# Design review: a minibinder against inorganic diphosphatase

The target is an inorganic diphosphatase from the FCB group.

Target sequence: MNSAGWVDWELWEGFIRLKGITIDRPLHSVHPQYEEIVYPIDYGYVNSTVSADGEEQDIFVGTANNGLVGAIFTEDHQKSDRECKLIYDCSPKEIYLVNGFINFLPNLMHGRLLMRYLMKDLW

Starting binder: SKEEEANILLALMVSYEVVLKKYDYAMDDASEEEAKEILKEILKSLSSLIDEAEEQIEEAEDEEVKKLFKSLKRTLKKFYDHVEKDLNN

The two are predicted to dock like this:
């Protein structure tokens, strides 16, 4: 994905802090349409946001206090709909969980992880 | 107001996401001729977004939102230069 390197991390981190986050898929909740999908960390949206697709800006929220650490760029296999999901306050283990979760059912979705920092610098 | 300025900031951020999606299409899926036309359109869009960000920075009342407009402007200018190089080889 050629645009991945053009994510403005500073802008999004500042905007997240400005607006706040609402969690609507808590850790261990089951997806309302796909019972085999269980959220491995908190998932929700940045308040008062609308992405290019007309939906809120999605965000995974972990248990570390380290701010915006990356994003995962997803593609829905039923249509060429590309989204960006932010990865916030996630430990290295939680980042691996997000990547695994997004790619768990490849018939539904796949994603490419983009790190703001090198993984080795987050330990 | 801070809320009004933040709403404008969000609108510019969303416009930039649209530009990024067009760029991905141009680079991944479009023919060479179609890609060149899309890149030209992207430069025009980025120029407009840069001008809007500059206006907001000059008019900003809230320092926190102003810093975010400055961050956006910086990214838009860097991406503009990148796309311009792609178009011109």
């Amino acid at each position: 994905m050629n645009s991945a390197g053009w994510v403005d991390w500073e802008l999004w981190e500042g905007f997240i802090r400005l607006k706040g986050i609402t969690i609507d898929r808590p850790l261990h909740s089951v997806h309302p349409q796909y019972e085999e999908i269980v959220y491995p960390i908190d998932y929700g949206y940045v308040n008062s946001t609308v992405s290019a697709d007309g939906e809120e800006q999605d965000i995974f929220v972990g248990t570390a206090n380290n701010g915006l650490v990356g994003a995962i760029f997803t593609e829905d296999h039923q249509k060429s709909d590309r989204e960006c999901k932010l990865i916030y306050d996630c430990s290295p283990k939680e980042i691996y969980l997000v990547n695994g979760f997004i790619n768990f059912l490849p018939n539904l979705m796949h994603g490419r992880l983009l790190m703001r920092y090198l993984m080795k610098d987050l330990w | 107001s801070k809320e009004e300025e933040a709403n404008i900031l969000l609108a510019l951020m969303v416009s930039y996401e649209v530009v990024l999606k067009k760029y991905d299409y141009a680079m991944d899926d479009a023919s060479e001729e179609e890609a060149k036309e899309i890149l030209k359109e992207i430069l025009k869009s980025l120029s407009s977004l840069i001008d809007e960000a500059e206006e907001q920075i000059e008019e900003a009342e809230d320092e926190e939102v102003k810093k975010l407009f400055k961050s956006l402007k910086r990214t838009l200018k860097k991406f503009y230069d990148h796309v311009e190089k792609d178009l011109n080889n």

All structures and outcomes described here are computational predictions, and none has been measured in an experiment.

## Round 1: L10I

With L10I, the binder is predicted to bind much more weakly than the starting design, which remains the incumbent. On binder helix 1, L10 rests against target F15 and T49. Isoleucine keeps F15 but trades T49 for S48, and binder Y16 loses its hydrogen bond to the backbone of target W6. The two side chains are equal in size, so the likely problem is shape: isoleucine branches closer to the backbone.

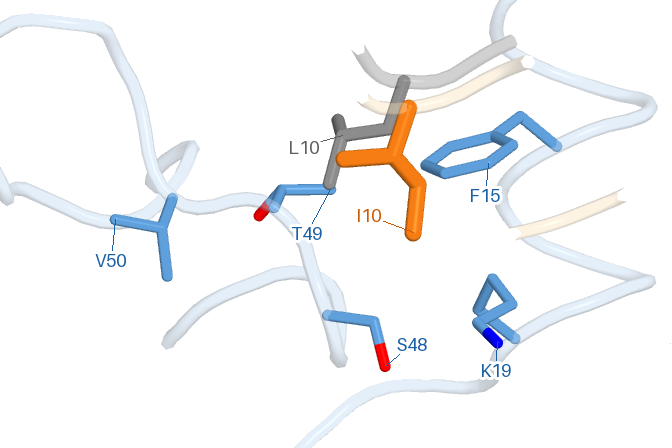
L10I, with the old side chain in gray, the new one in orange, and target residues including F15, S48 and T49 in blue. These views use one predicted model apiece and draw its polar contacts as dashes; the discussion ignores those that don't recur across predictions.

## Round 2: L68V

The L68V variant is predicted to bind far more weakly and is dropped. L68 reaches from binder helix 3 to target L11 and G14, where the absence of a glycine side chain plausibly leaves room for a long neighbor. The variant cannot be placed on the target with confidence, so lost reach is only a possible explanation.

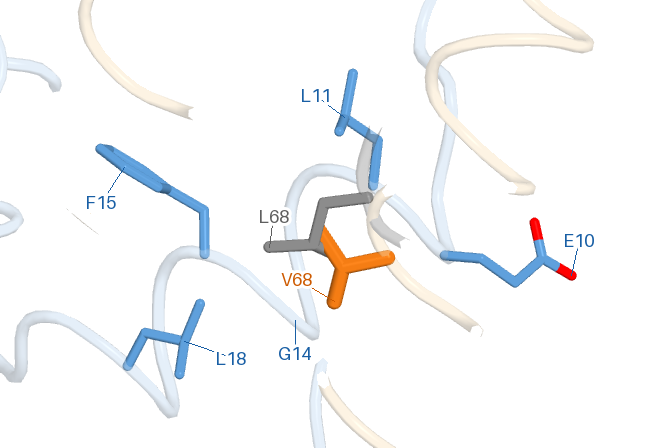
L68V on the binder, shown with target L11, G14 and L18.

## Round 3: F79Y

F79Y gives a design predicted to bind more weakly, so phenylalanine stays. Either ring on helix 3 lies against target W6, but with tyrosine, binder M27 loses its contact with target N2 and binder D28 its hydrogen bond to the same residue. The added hydroxyl may shift how this end of the binder sits.

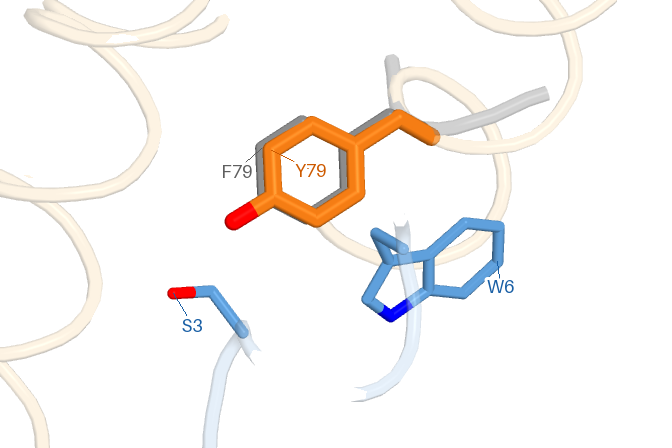
F79Y beside target S3 and W6.

## Round 4: Y16F

After Y16F, the binder is predicted to bind more tightly and becomes the incumbent. Y16, on helix 1, hydrogen-bonds to the backbone of target W6, whereas phenylalanine only grazes that residue. The contacts alone do not explain the gain. Perhaps the bond fails to repay the cost of stripping water from the hydroxyl.

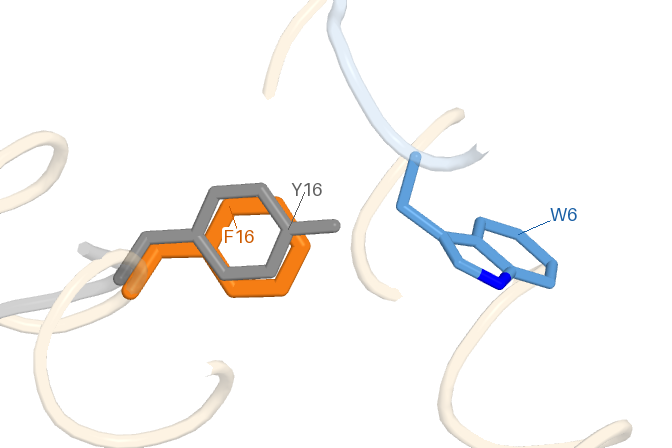
Y16F with target W6.

## Round 5: A6L

Adding A6L yields a binder predicted to bind more tightly, and the incumbent now carries A6L/Y16F. The alanine, early in helix 1, hardly reaches target F15, L18 and K19. Leucine settles against F15 and K19, probably burying nonpolar surface that a methyl group leaves exposed.

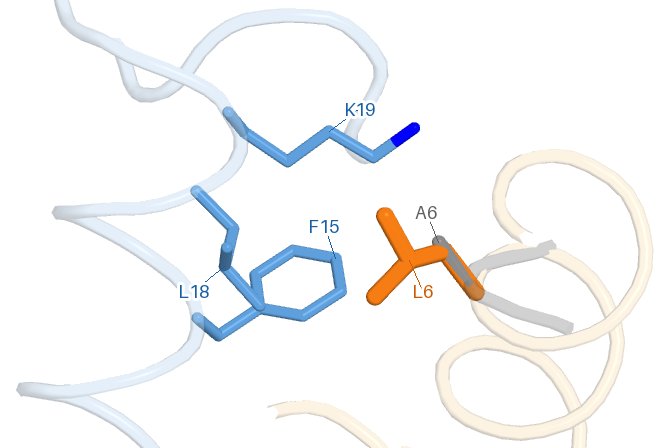
A6L with target F15, L18 and K19.

## Round 6: Y23W

Y23W leaves predicted binding about the same and is not kept. In the incumbent, this helix 1 tyrosine has no consistent partner on the target, and tryptophan merely brushes target S3. The larger ring seems to find little to cover.

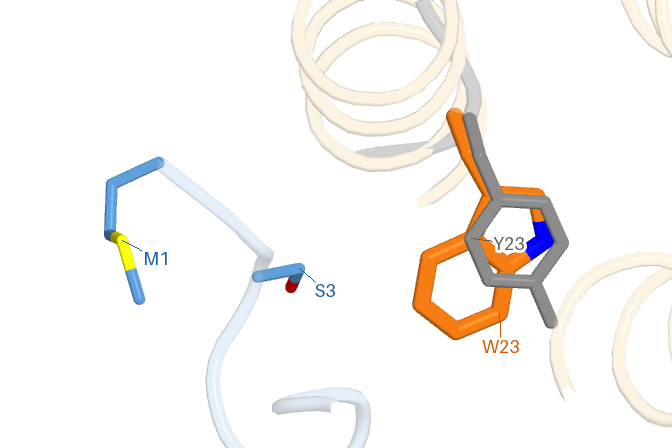
Y23W alongside target M1 and S3.

## Round 7: V14T

The V14T variant is predicted to bind about as tightly as the incumbent, which stands. V14, on helix 1, skims target V50, S51 and A52, while the similarly shaped threonine skims only S51. Binder L9 loses target F15, and binder E17 loses both its packing and its hydrogen bond to the backbone of target A52. The contacts do not show why these losses are tolerated.

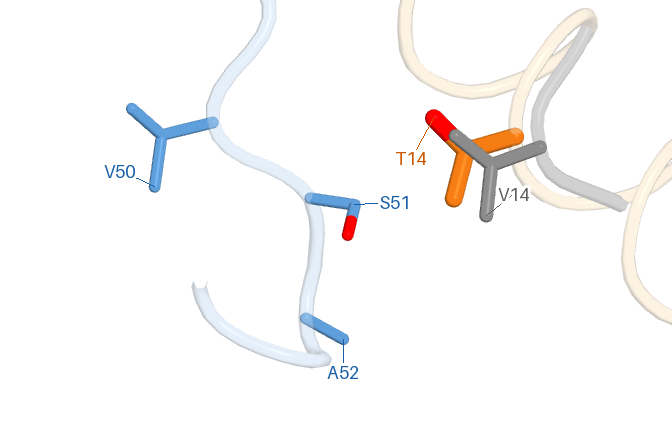
V14T with target V50, S51 and A52.

## Round 8: L72Y

With L72Y, the design is predicted to bind more weakly, and leucine is retained. Both side chains sit against target L11 from helix 3, so the contacts offer no clear cause. A rigid ring with a polar tip may fit this nonpolar spot less comfortably.

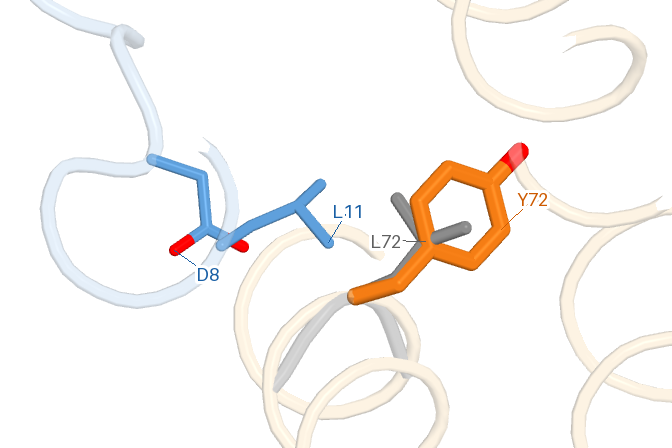
L72Y beside target D8 and L11.

## Round 9: M27F

Predicted binding is essentially unchanged by M27F, and the change is set aside. Neither the incumbent's methionine nor the phenylalanine holds a lasting contact with the target from this part of helix 1, which probably explains the indifference.

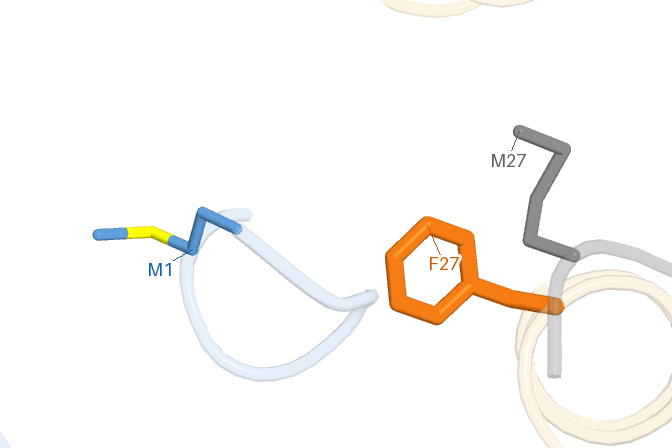
M27F with target M1.

## Round 10: H82Q

H82Q makes no clear difference to predicted binding, so histidine stays. On helix 3, histidine and glutamine both lean on target W6, suggesting that this contact does not require a ring.

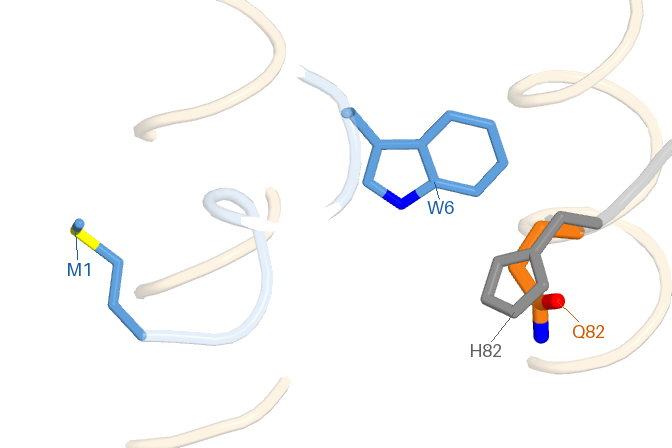
H82Q with target M1 and W6.

## Round 11: S71M

The binder carrying S71M is predicted to bind much more weakly and is discarded. S71, on helix 3, hydrogen-bonds to target D8. Methionine gives up that bond and lies against target E10 and L11 instead.

Binder L9 and E17 also lose the same contacts as with V14T, where predicted binding holds steady. That points toward a local cause: a small hydroxyl suits the carboxylate of target D8, and a long nonpolar chain may crowd the site while leaving the charge less well satisfied.

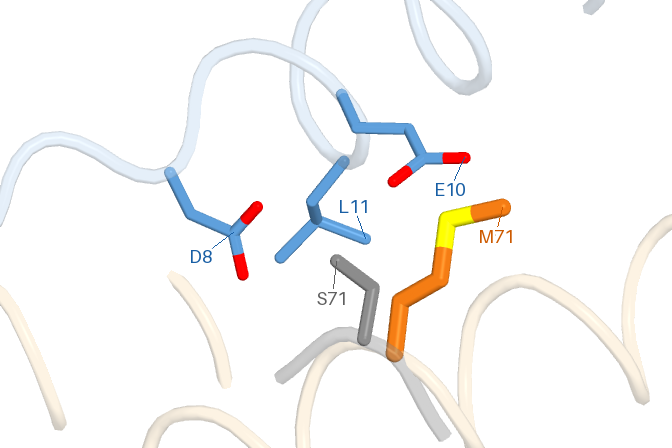
S71M with target D8, E10 and L11.

## Round 12: L68V

Tried on the A6L/Y16F incumbent, L68V again gives a binder predicted to bind far more weakly, and leucine stays. Valine keeps target G14 but exchanges target L11 for L18. Binder V65 also picks up L18, binder S71 gains packing against L11 and a hydrogen bond to its backbone, and binder D24 stops packing against target S3. Helix 3 appears to resettle around the shorter side chain, and the new contacts do not compensate.

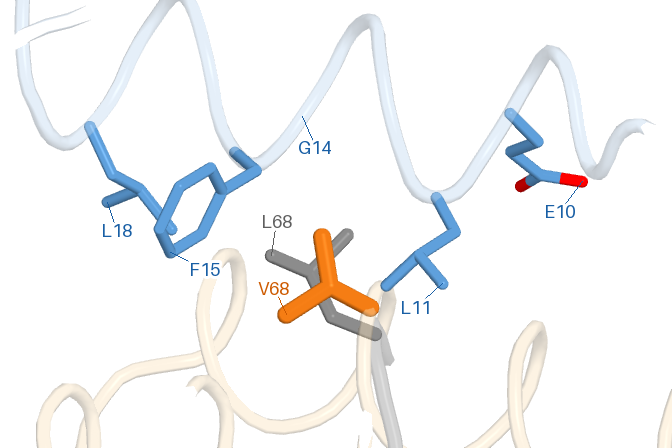
L68V with target E10, L11, G14, F15 and L18.

## Round 13: M13Q

M13Q produces a design predicted to bind more tightly, making A6L/M13Q/Y16F the incumbent. From helix 1, methionine touches target L11, W12 and F15, and glutamine keeps L11 and W12. Binder E64 gains a salt bridge to target R17, and binder L72 swaps its contact with target L11 for a hydrogen bond from its own backbone to target D8. Binder L6 and E17 stop packing against target K19 and A52, respectively.

Glutamine offers similar length with a polar end. The benefit may come from a small reseating of the binder, since the amide shows no hydrogen bond of its own to the target.

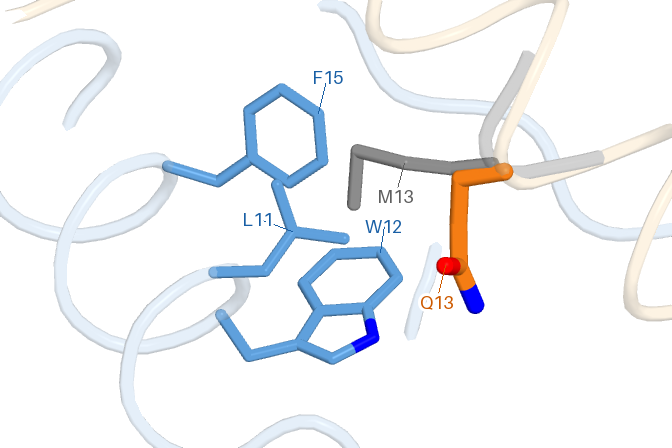
M13Q with target L11, W12 and F15.

## Round 14: H82Y

The H82Y variant is predicted to bind on a par with the incumbent and is not adopted. Tyrosine meets target W6 as histidine does, while binder D24 loses its packing against target S3. Together with H82Q, this suggests a tolerant position.

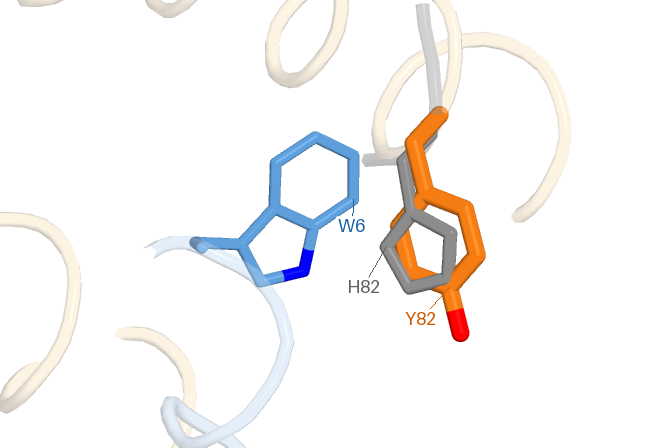
H82Y beside target W6.

## Round 15: L9R

With L9R, the binder is predicted to bind much more weakly, so the incumbent holds. L9, on helix 1, nestles against target L11 and F15. The arginine variant has no reliable modelled placement, but a charge would plausibly be costly against these hydrophobic side chains.

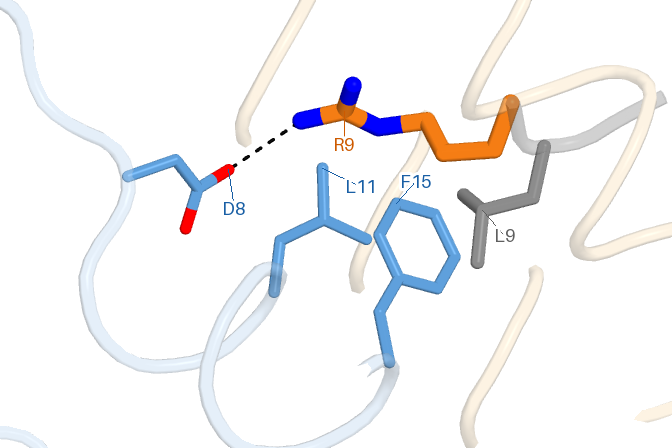
L9R with target D8, L11 and F15.

## Round 16: K2P

K2P leaves predicted binding level and is not carried forward. At the start of helix 1, lysine makes glancing contact with target L18, and proline has no stable partner. Binder L6 gains target F15 and K19, and binder Q13 gains F15, without evident benefit. Proline is often tolerated in a helix's first turn, which may apply here.

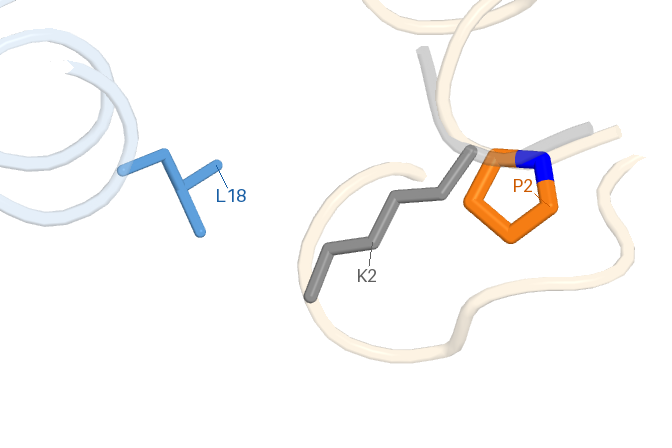
K2P with target L18.

## The best design: A6L/M13Q/Y16F

The best design combines A6L, M13Q and Y16F. It is predicted to bind much more tightly than the starting binder, and its interface is modelled with confidence.

Final sequence: SKEEELNILLALQVSFEVVLKKYDYAMDDASEEEAKEILKEILKSLSSLIDEAEEQIEEAEDEEVKKLFKSLKRTLKKFYDHVEKDLNN

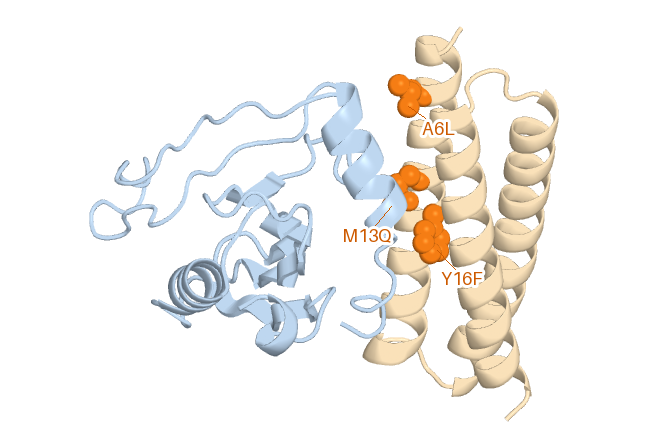
The whole final complex, with the target in pale blue, the binder in pale orange and the side chains changed by A6L/M13Q/Y16F as orange spheres.

## What this target wants from a binder

The predictions favor leucines against the target helix bearing L11, G14, F15 and L18. Leucine outperforms alanine at binder position 6, although its partners vary between models and it rests on target L18 in the final complex. It is also preferred to the one alternative tried at each of binder positions 9, 10, 68 and 72. Among these nonpolar residues, position 13 does better with glutamine than with methionine.

Polar contacts border this patch. In the final model, binder S71 and T75 hydrogen-bond to target D8, and binder R74, E64 and K21 form salt bridges with target E10, R17 and D53, respectively. Binder E17 bonds to the backbone of target A52, while binder D24 and D28 between them engage target N2, S3 and R82. Of these binder positions, only 71 is tested directly, and there the small hydroxyl is favored.

Around target W6, the predictions prefer phenylalanine to tyrosine at binder positions 16 and 79, while position 82 accepts histidine, glutamine or tyrosine. The changes tried at binder positions 2, 14, 23 and 27 make little difference. The predictions argue against tyrosine at binder position 72, and most strongly against arginine at 9, methionine at 71, and a beta-branched replacement for leucine at 10 or 68.